Side-chain swaps in a minibinder against a Bacillales Nudix hydrolase domain-containing protein

The target was a Nudix hydrolase domain-containing protein from Bacillales.

Target sequence: MTMLVKYVITSGAVVMNTNGEILLKKDPKRGWELPGGQVEEGEAFQETVIREVKEETGIDIEVLSFCGVSQEISNHICNMWWLAKALNDETKTSEESLEVVFCDVEEALYRMGNENFRQELCQCLKKGEHPFCFSY

Starting binder: MTNQEALDEAERHLDAQKTAKTNQEVINAAAAQLPYIQILKHSGDPDFVARGEEIAKAMEEILMQ

Predicted structure:
């Protein structure tokens, strides 16, 4: 029996607008990424992603479905991923989001420098493979 | 692992998810069943594929509450 390891739980989303563009934000340290953040005590997982997307980007969302999980084993992070639709188009920057854009999938993959972030996006877009799981 | 063994494991973790009391327990149980759901959905056996899809839907419904 190994020791129980407590994971940080995050909830993030691929947020799409009516043009099929996806919402990205630029983190000061991690670069271009999908919006999301840590689940807080007493918060349902959908509440987290709605709150974090609003805080980081100014965008209101409707959560559509669960995509899957990516685990950052060494960091003890469990990332939950959702599909959502944007309810407005007026983006805002924040301390955690130096830039905020809607862009097409090809541009999103180009902007994301982190291979694991690109894999998360790609897996979220493969609806027939949901719920996905992978580790890195 | 056989398809039946994967089904048994997926169902066990779904039951754990249903009785979970904390967000950590909910996501641990959900994440634990996912590899087995994937085995079932890719099994090539329509009965096990259907069971895998059913379990995935139940798991998602709990997460969306």
């Amino acid at each position: 029996m190994t020791m129980l390891v407590k994971y940080v739980i995050t909830s993030g989303a691929v947020v799409m607008n009516t043009n099929g563009e996806i919402l990205l934000k630029k983190d000061p340290k991690r670069g271009w990424e999908l919006p999301g953040g840590q689940v807080e005590e007493g918060e349902a997982f959908q509440e987290t992603v709605i709150r974090e997307v609003k805080e980081e980007t100014g965008i209101d969302i409707e959560v559509l479905s669960f995509c899957g999980v990516s685990q950052e084993i060494s960091n003890h992070i469990c990332n939950m991923w959702w599909l959502a639709k944007a309810l407005n188009d007026e983006t805002k920057t924040s301390e955690e989001s130096l830039e905020v854009v809607f862009c097409d999938v090809e541009e999103a993959l180009y902007r994301m420098g982190n291979e694991n972030f690109r894999q998360e996006l790609c897996q979220c877009l493969k609806k027939g493979e949901h719920p996905f799981c992978f580790s890195y | 692992m056989t398809n039946q063994e994967a089904l048994d494991e997926a169902e066990r973790h779904l039951d754990a998810q249903k009785t979970a009391k904390t967000n950590q327990e909910v996501i641990n149980a959900a994440a634990a069943q996912l590899p087995y759901i994937q085995i079932l959905k890719h099994s090539g056996d329509p009965d096990f594929v259907a069971r895998g899809e059913e379990i995935a839907k139940a798991m998602e419904e709990i997460l969306m509450q």

All structures and outcomes described here were computed, and none was measured in an experiment.

Design 1 made the swaps I27→F + H42→E + M64→H in the starting binder. I27 had packed against target I9, C78 and M80, H42 had hydrogen-bonded to target E129, and M64 had touched target Q46 and W82. The thing to know about these swaps is that they weakened the predicted interaction. F27 added target V69 and H64 gained a hydrogen bond to target Q46, but E42 made no steady contact. Repulsion from the acidic E129 may have outweighed those gains.

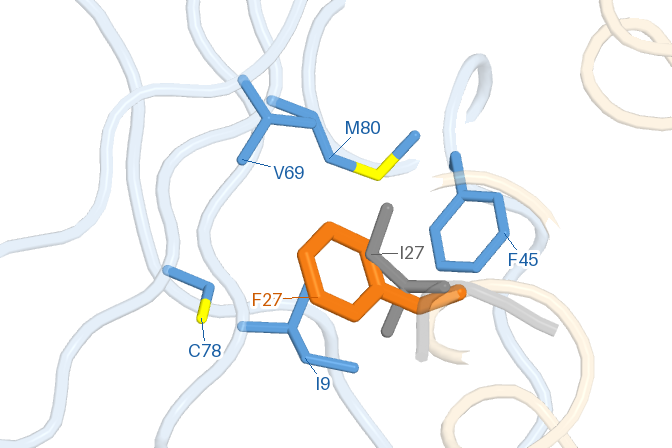
I27→F near target I9, F45, V69, C78 and M80, with the old side chain gray, the new one orange and target residues blue. In every panel, a dashed line is a polar contact in that particular model; the discussion ignores those that don't recur across predictions.

Design 2, also from the starting binder, made A56→R + E60→G in helix 3. A56 had touched target P131, while E60 had rested against target F66 and hydrogen-bonded to its backbone. It seemed that the pair left predicted affinity far lower. The binder docked differently, with R56 forming a salt bridge to target E106 and G60 making no lasting contact. Arginine may have crowded the original site, and glycine may have loosened the helix.

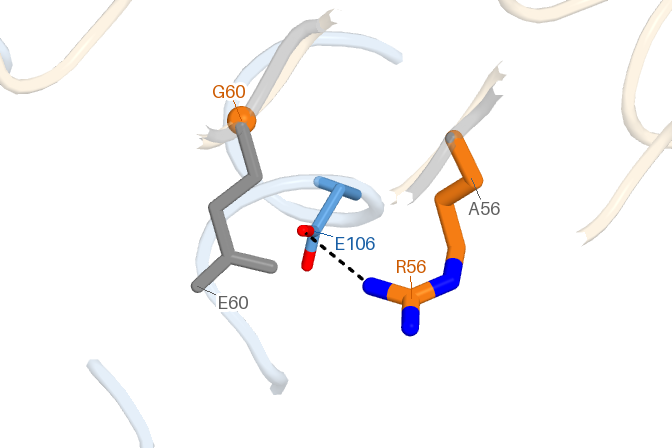
A56→R + E60→G near target E106, with the two binders superimposed.

Design 3 made I27→Y + I37→V in helix 2, where I27 had met target I9, C78 and M80, and I37 had met target P131. If these swaps went ahead, the starting design was expected to remain much the better binder. The binder moved: Y27 lay against target C122, Q123 and K126, hydrogen-bonding to Q123, and V37 met target E106. Tyrosine's bulk and hydroxyl perhaps suited the original nonpolar patch poorly.

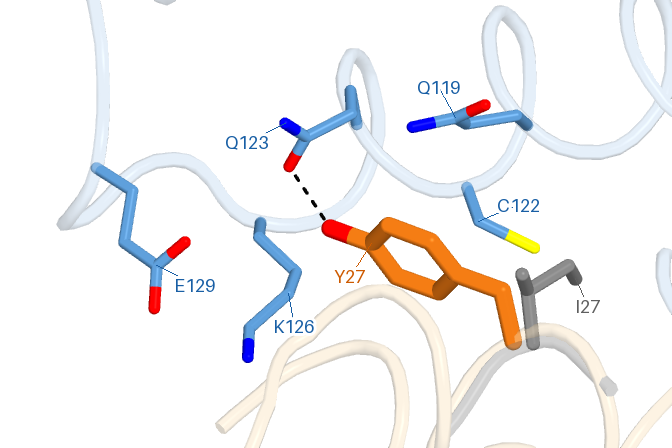
I27→Y near target C122, Q123 and K126, with the two binders superimposed.

Design 4 made A32→R + M59→L. A32, in helix 2, had no steady target contact, and M59, in helix 3, had packed against target F66 and P131. If tested, this design was predicted to come out ahead of the starting binder, and it became the best design so far. R32 found no stable partner and L59 only grazed the same target residues, so the contacts did not explain the gain. Both swaps were carried forward.

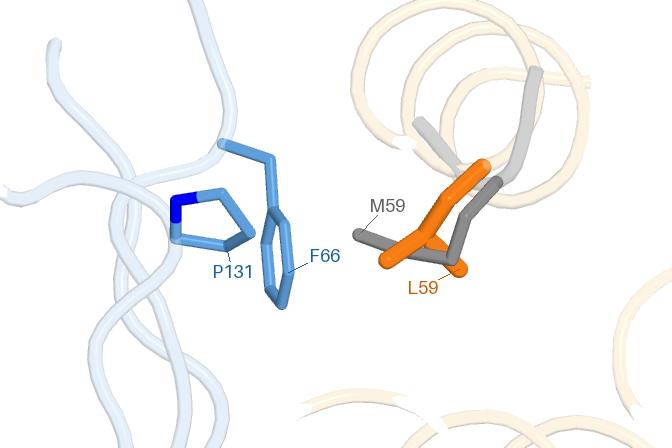
M59→L beside target F66 and P131.

Design 5 applied P35→Y + K41→M + L59→M to design 4. P35 had touched target C133, K41 had hydrogen-bonded to the backbone of target G128 and H130, and L59 had brushed target F66 and P131. Following these swaps, the target was predicted to be bound far worse. No reliable docking emerged. Methionine cannot replace lysine's side-chain hydrogen bonds, which offered one possible cause.

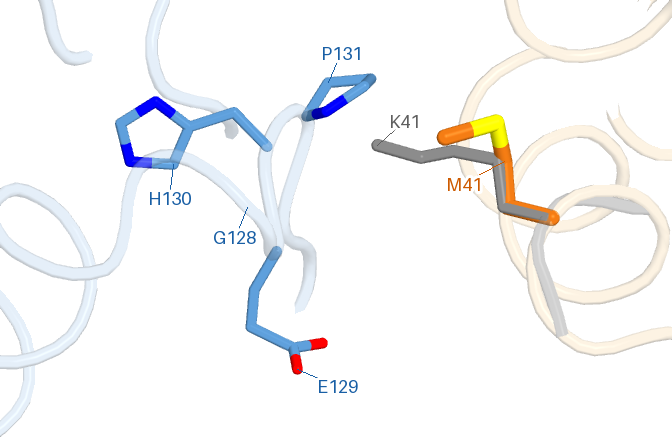
K41→M near target G128, E129, H130 and P131, overlaid on the pose of design 4.

Design 6 made V26→Q + P35→K in helix 2, where V26 had leaned on target F45 and P35 on target C133. The model suggested that the pair greatly hindered recognition of the target. The binder's placement became uncertain. Both swaps put polar groups at nonpolar contacts, where shedding water would probably have been costly.

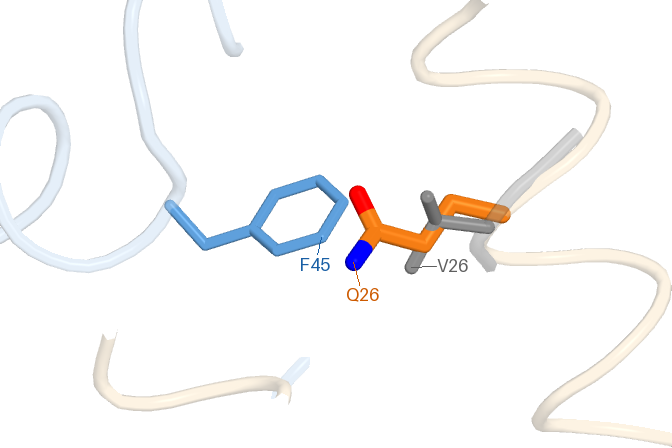
V26→Q beside target F45.

Design 7 made H42→Y + L59→M. H42 had hydrogen-bonded to target E129, and L59 had lightly touched target F66 and P131. The thing to know here is that the modelled interaction was much weaker than in design 4. M59 packed against both of those nonpolar residues, but Y42 only skimmed target G128 and E129, and binder P35 lost target C133. As in design 1, losing the histidine's hydrogen bond plausibly contributed.

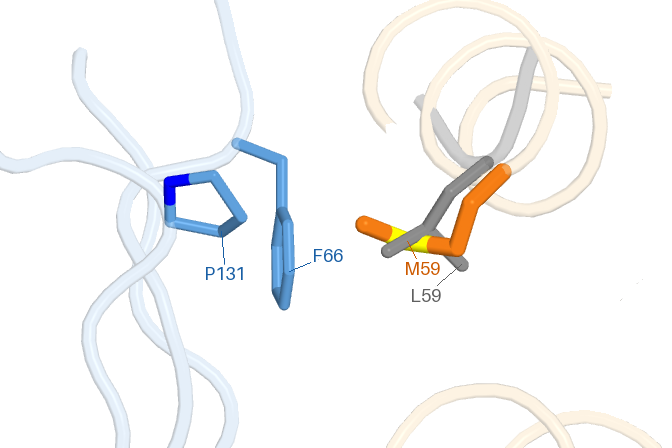
L59→M beside target F66 and P131.

Design 8 made K21→E + F48→Y + L59→M. Neither K21, in a loop, nor F48, in helix 3, had steadily touched the target, while L59 had grazed target F66 and P131. These swaps appeared to leave computed affinity far below that of design 4. E21 and Y48 remained without partners, M59 settled against target F66 and P131, and binder K41 lost its hydrogen bond to target G128. Such modest changes did not readily explain so large a drop.

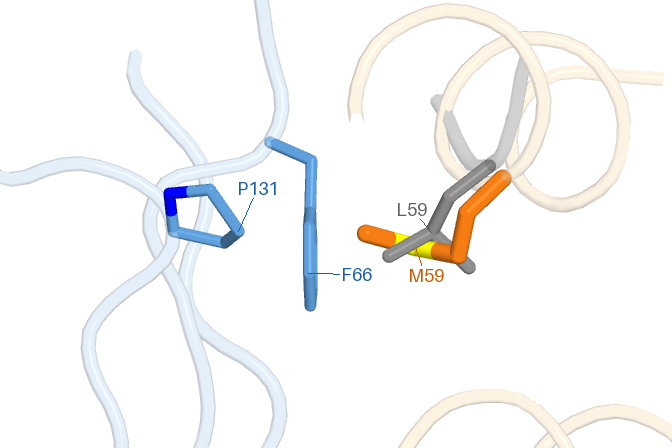
L59→M with target F66 and P131.

Design 9 made Q38→S + E60→R + L63→P. Q38 had brushed target E129, P131 and F132. E60 had contacted target S65 and F66, and L63 had nestled against target F45, F66, M80 and W82. If these swaps went ahead, design 4 was expected to be the better binder by far. The variant could not be placed with confidence. Proline probably distorted helix 3 while removing leucine's hydrophobic packing, though its effect was not isolated.

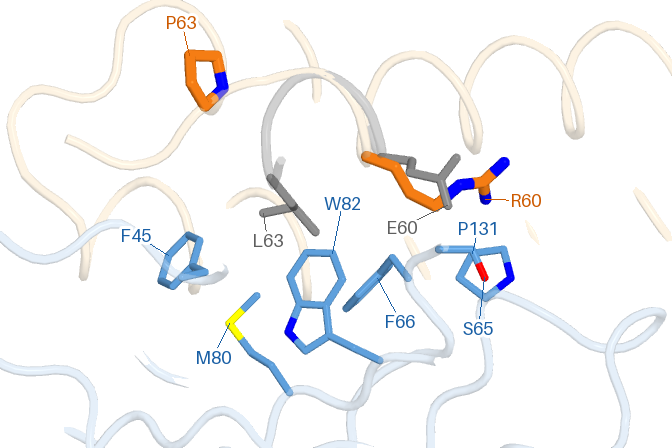
E60→R + L63→P near target F45, S65, F66, M80 and W82, overlaid on the pose of design 4.

Design 10 made K41→S + L63→Y + M64→Y. K41 had hydrogen-bonded to target G128 and H130, L63 had met target F45, F66, M80 and W82, and M64 had met target Q46 and W82. In a test, this design was predicted to finish far behind design 4. No dependable binding arrangement appeared. Serine was probably too short to replace lysine, and the adjacent tyrosines may have crowded the end of helix 3.

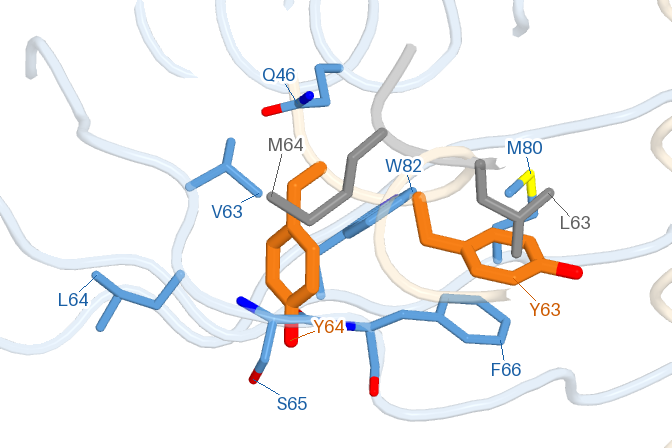
L63→Y + M64→Y near target Q46, F66, M80 and W82, overlaid on the pose of design 4.

Design 11 made A56→L + M64→V in helix 3. A56 had touched target P131, and M64 had packed against target Q46 and W82, its backbone hydrogen-bonding to Q46. After these swaps, the target was expected to be bound much less well than by design 4. The docking was too uncertain to read contacts from. Leucine may have been too large at 56, while valine has less reach than methionine and suits helices less well.

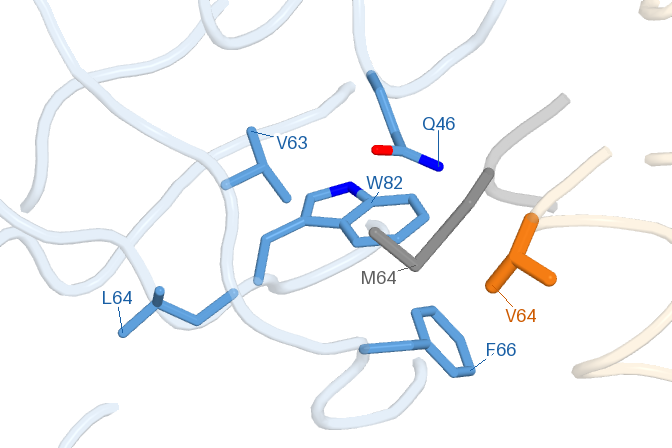
M64→V near target Q46, V63, L64, F66 and W82.

Design 12 made Q17→M + A30→L + A31→L, the first in helix 1 and the others in helix 2. None of the old residues had steadily touched the target. The model suggested that these swaps enhanced recognition over design 4, and all were carried forward in the new best design so far. L30 packed against target F66 and V69, and L31 against target Y7, V69, Q71 and C78, while M17 found no partner. Binder Q24 also gained contact with target K6, and binder I27 with target F45. The leucines probably filled largely nonpolar space beyond alanine's reach, although no swap was tried alone.

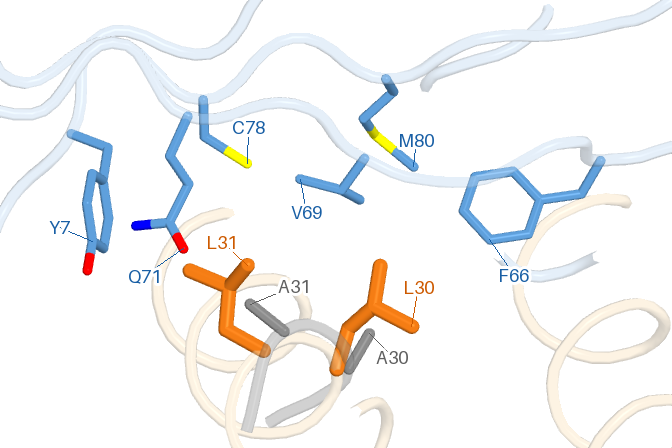
A30→L + A31→L near target Y7, F66, V69, Q71 and C78.

Design 13 applied I27→M + L31→S + L59→F to design 12. I27 had touched target Y7, I9, F45, C78 and M80, L31 had touched target Y7, V69, Q71 and C78, and L59 had touched target F66. The main point was that the predicted interaction weakened greatly. M27 lost target Y7 and F45, and S31 merely brushed target V69 and C78. F59 added target P131, but binder E60 lost target S65. Thinner packing along helix 2 was a likely cause.

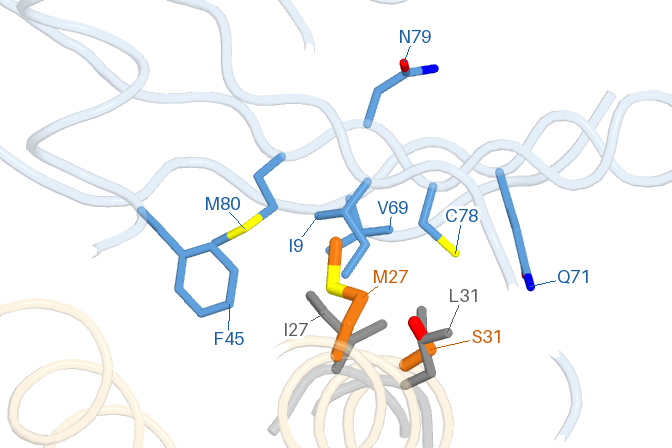
I27→M + L31→S near target I9, F45, V69, Q71, C78 and M80.

Design 14 made I27→Q + E60→Y. I27 had occupied the patch around target I9, C78 and M80, and E60 had met target S65 and F66, hydrogen-bonding to the latter's backbone. The pair seemed to leave predicted affinity far below that of design 12. No trustworthy placement resulted. A polar amide probably suited the greasy patch poorly, and tyrosine may have been unable to keep the hydrogen bond.

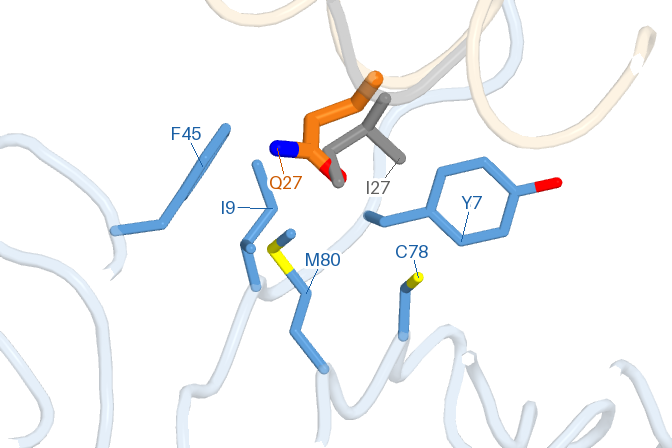
I27→Q near target Y7, I9, F45, C78 and M80, overlaid on the pose of design 12.

Design 15 made T19→R + V26→I. T19, in helix 1, had no lasting target contact, and V26 had rested on target F45. If these swaps went ahead, design 12 was expected to be roughly matched, so it stayed the best design so far. R19 found no partner, I26 kept target F45, and binder N28 gained a hydrogen bond to the backbone of target V5. Isoleucine, branched and nonpolar like valine, apparently did the same job.

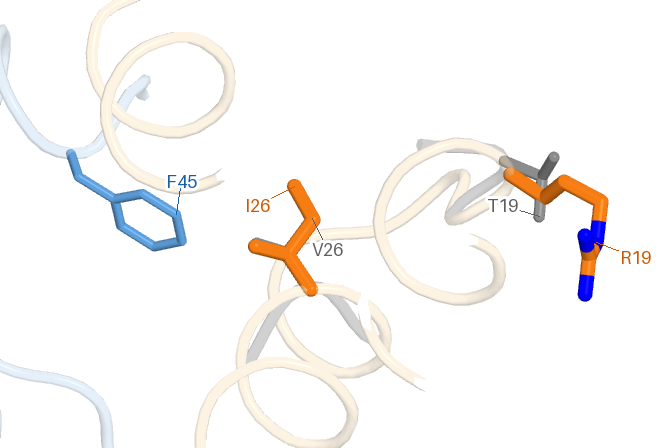
T19→R + V26→I, shown with target F45.

Design 16 made N23→H + L31→M in helix 2. N23 had touched target F45 and hydrogen-bonded to the backbone of target E43, while L31 had met target Y7, V69, Q71 and C78. If tested, this design was predicted to come out about level with design 12, and it was not kept. H23 preserved asparagine's contacts and added target V39, while M31 retained leucine's partners. Each replacement seemed to supply the chemistry its site needed.

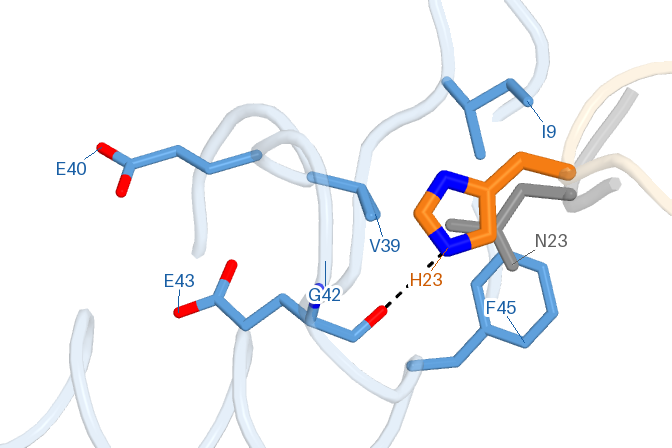
N23→H near target V39, E43 and F45.

Design 17 made T19→K + Q24→N + V26→I. T19 had lacked a steady partner, Q24 had touched target K6 and hydrogen-bonded to the backbone of target Y7, and V26 had touched target F45. Following these swaps, the target was predicted to be bound about as well as by design 12, which was retained. N24 hydrogen-bonded to the backbone of target V5 and Y7, I26 kept target F45, and K19 stayed free. Binder E25 and N28 reached target L4, with N28 also hydrogen-bonding to target V5. Extra contacts with this possibly flexible loop apparently added little.

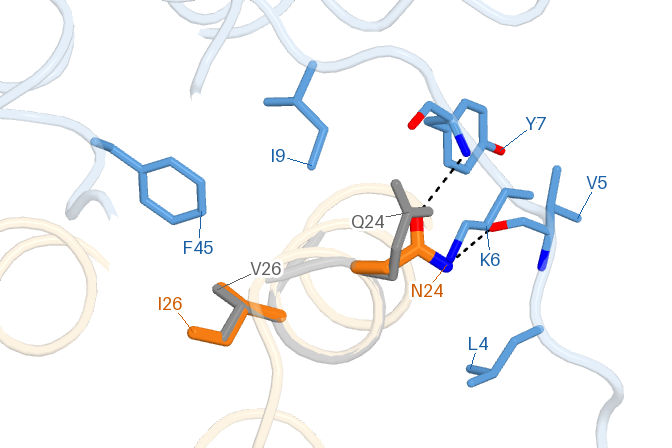
Q24→N + V26→I near target L4, V5, K6, Y7 and F45.

Design 18 made H13→Y + V49→E + L59→M. H13, in helix 1, and V49, in helix 3, had no steady target contacts, and L59 had packed against target F66. The model suggested that these swaps left recognition about the same as in design 12, and they were not kept. Y13 and E49 found no partners, M59 added target P131, and binder L30 lost target V69, changes that may have cancelled. Methionine was thus tolerated here, cautioning against blaming it alone for designs 5, 7 and 8.

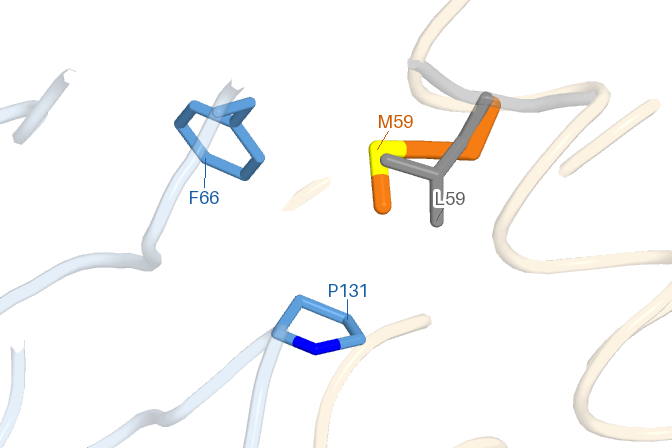
L59→M next to target F66 and P131.

The best design overall was design 12, which carried Q17→M + A30→L + A31→L + A32→R + M59→L. Its interface was modelled with confidence, and it was predicted to bind far better than the starting design.

Final binder: MTNQEALDEAERHLDAMKTAKTNQEVINALLRQLPYIQILKHSGDPDFVARGEEIAKALEEILMQ

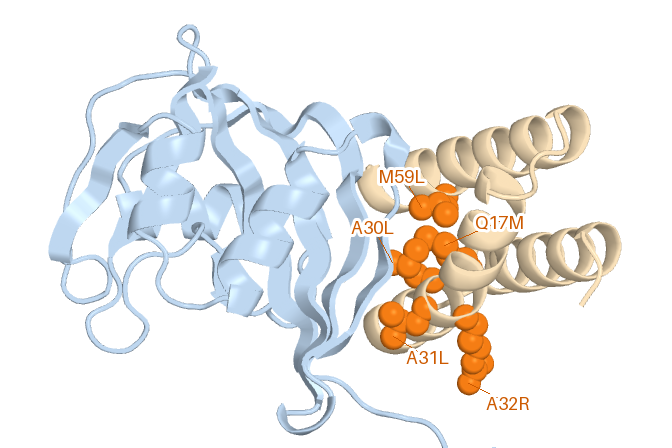
The final complex, with the target pale blue, the binder pale orange and side chains that differ from the start as orange spheres.

The predictions favored a broad hydrophobic face on binder helices 2 and 3, covering target Y7, I9, F45, F66, V69, C78, M80 and W82. On the binder, that meant isoleucine at 27, leucine at 30 and 63, leucine or methionine at 31 and 59, valine or isoleucine at 26, and methionine at 64. Binder L34, I37 and the small A56 extended this face over target P131.

Around that face, the predictions favored keeping hydrogen bonds, mostly to the target's backbone. Binder N23 or H23 reached target E43, binder Q24 or N24 reached target Y7, binder K41 reached target G128 and H130, and binder E60 reached target F66. Binder H42 paired with target E129.

The predictions disfavored designs with polar residues at binder positions 26, 27 or 31, bulk at 56, proline or tyrosine at 63, or replacements for K41, H42 or E60. Because swaps always came in groups, these preferences remained inferences. Filling nonpolar gaps while preserving the surrounding hydrogen bonds looked more promising than adding contacts at the rim.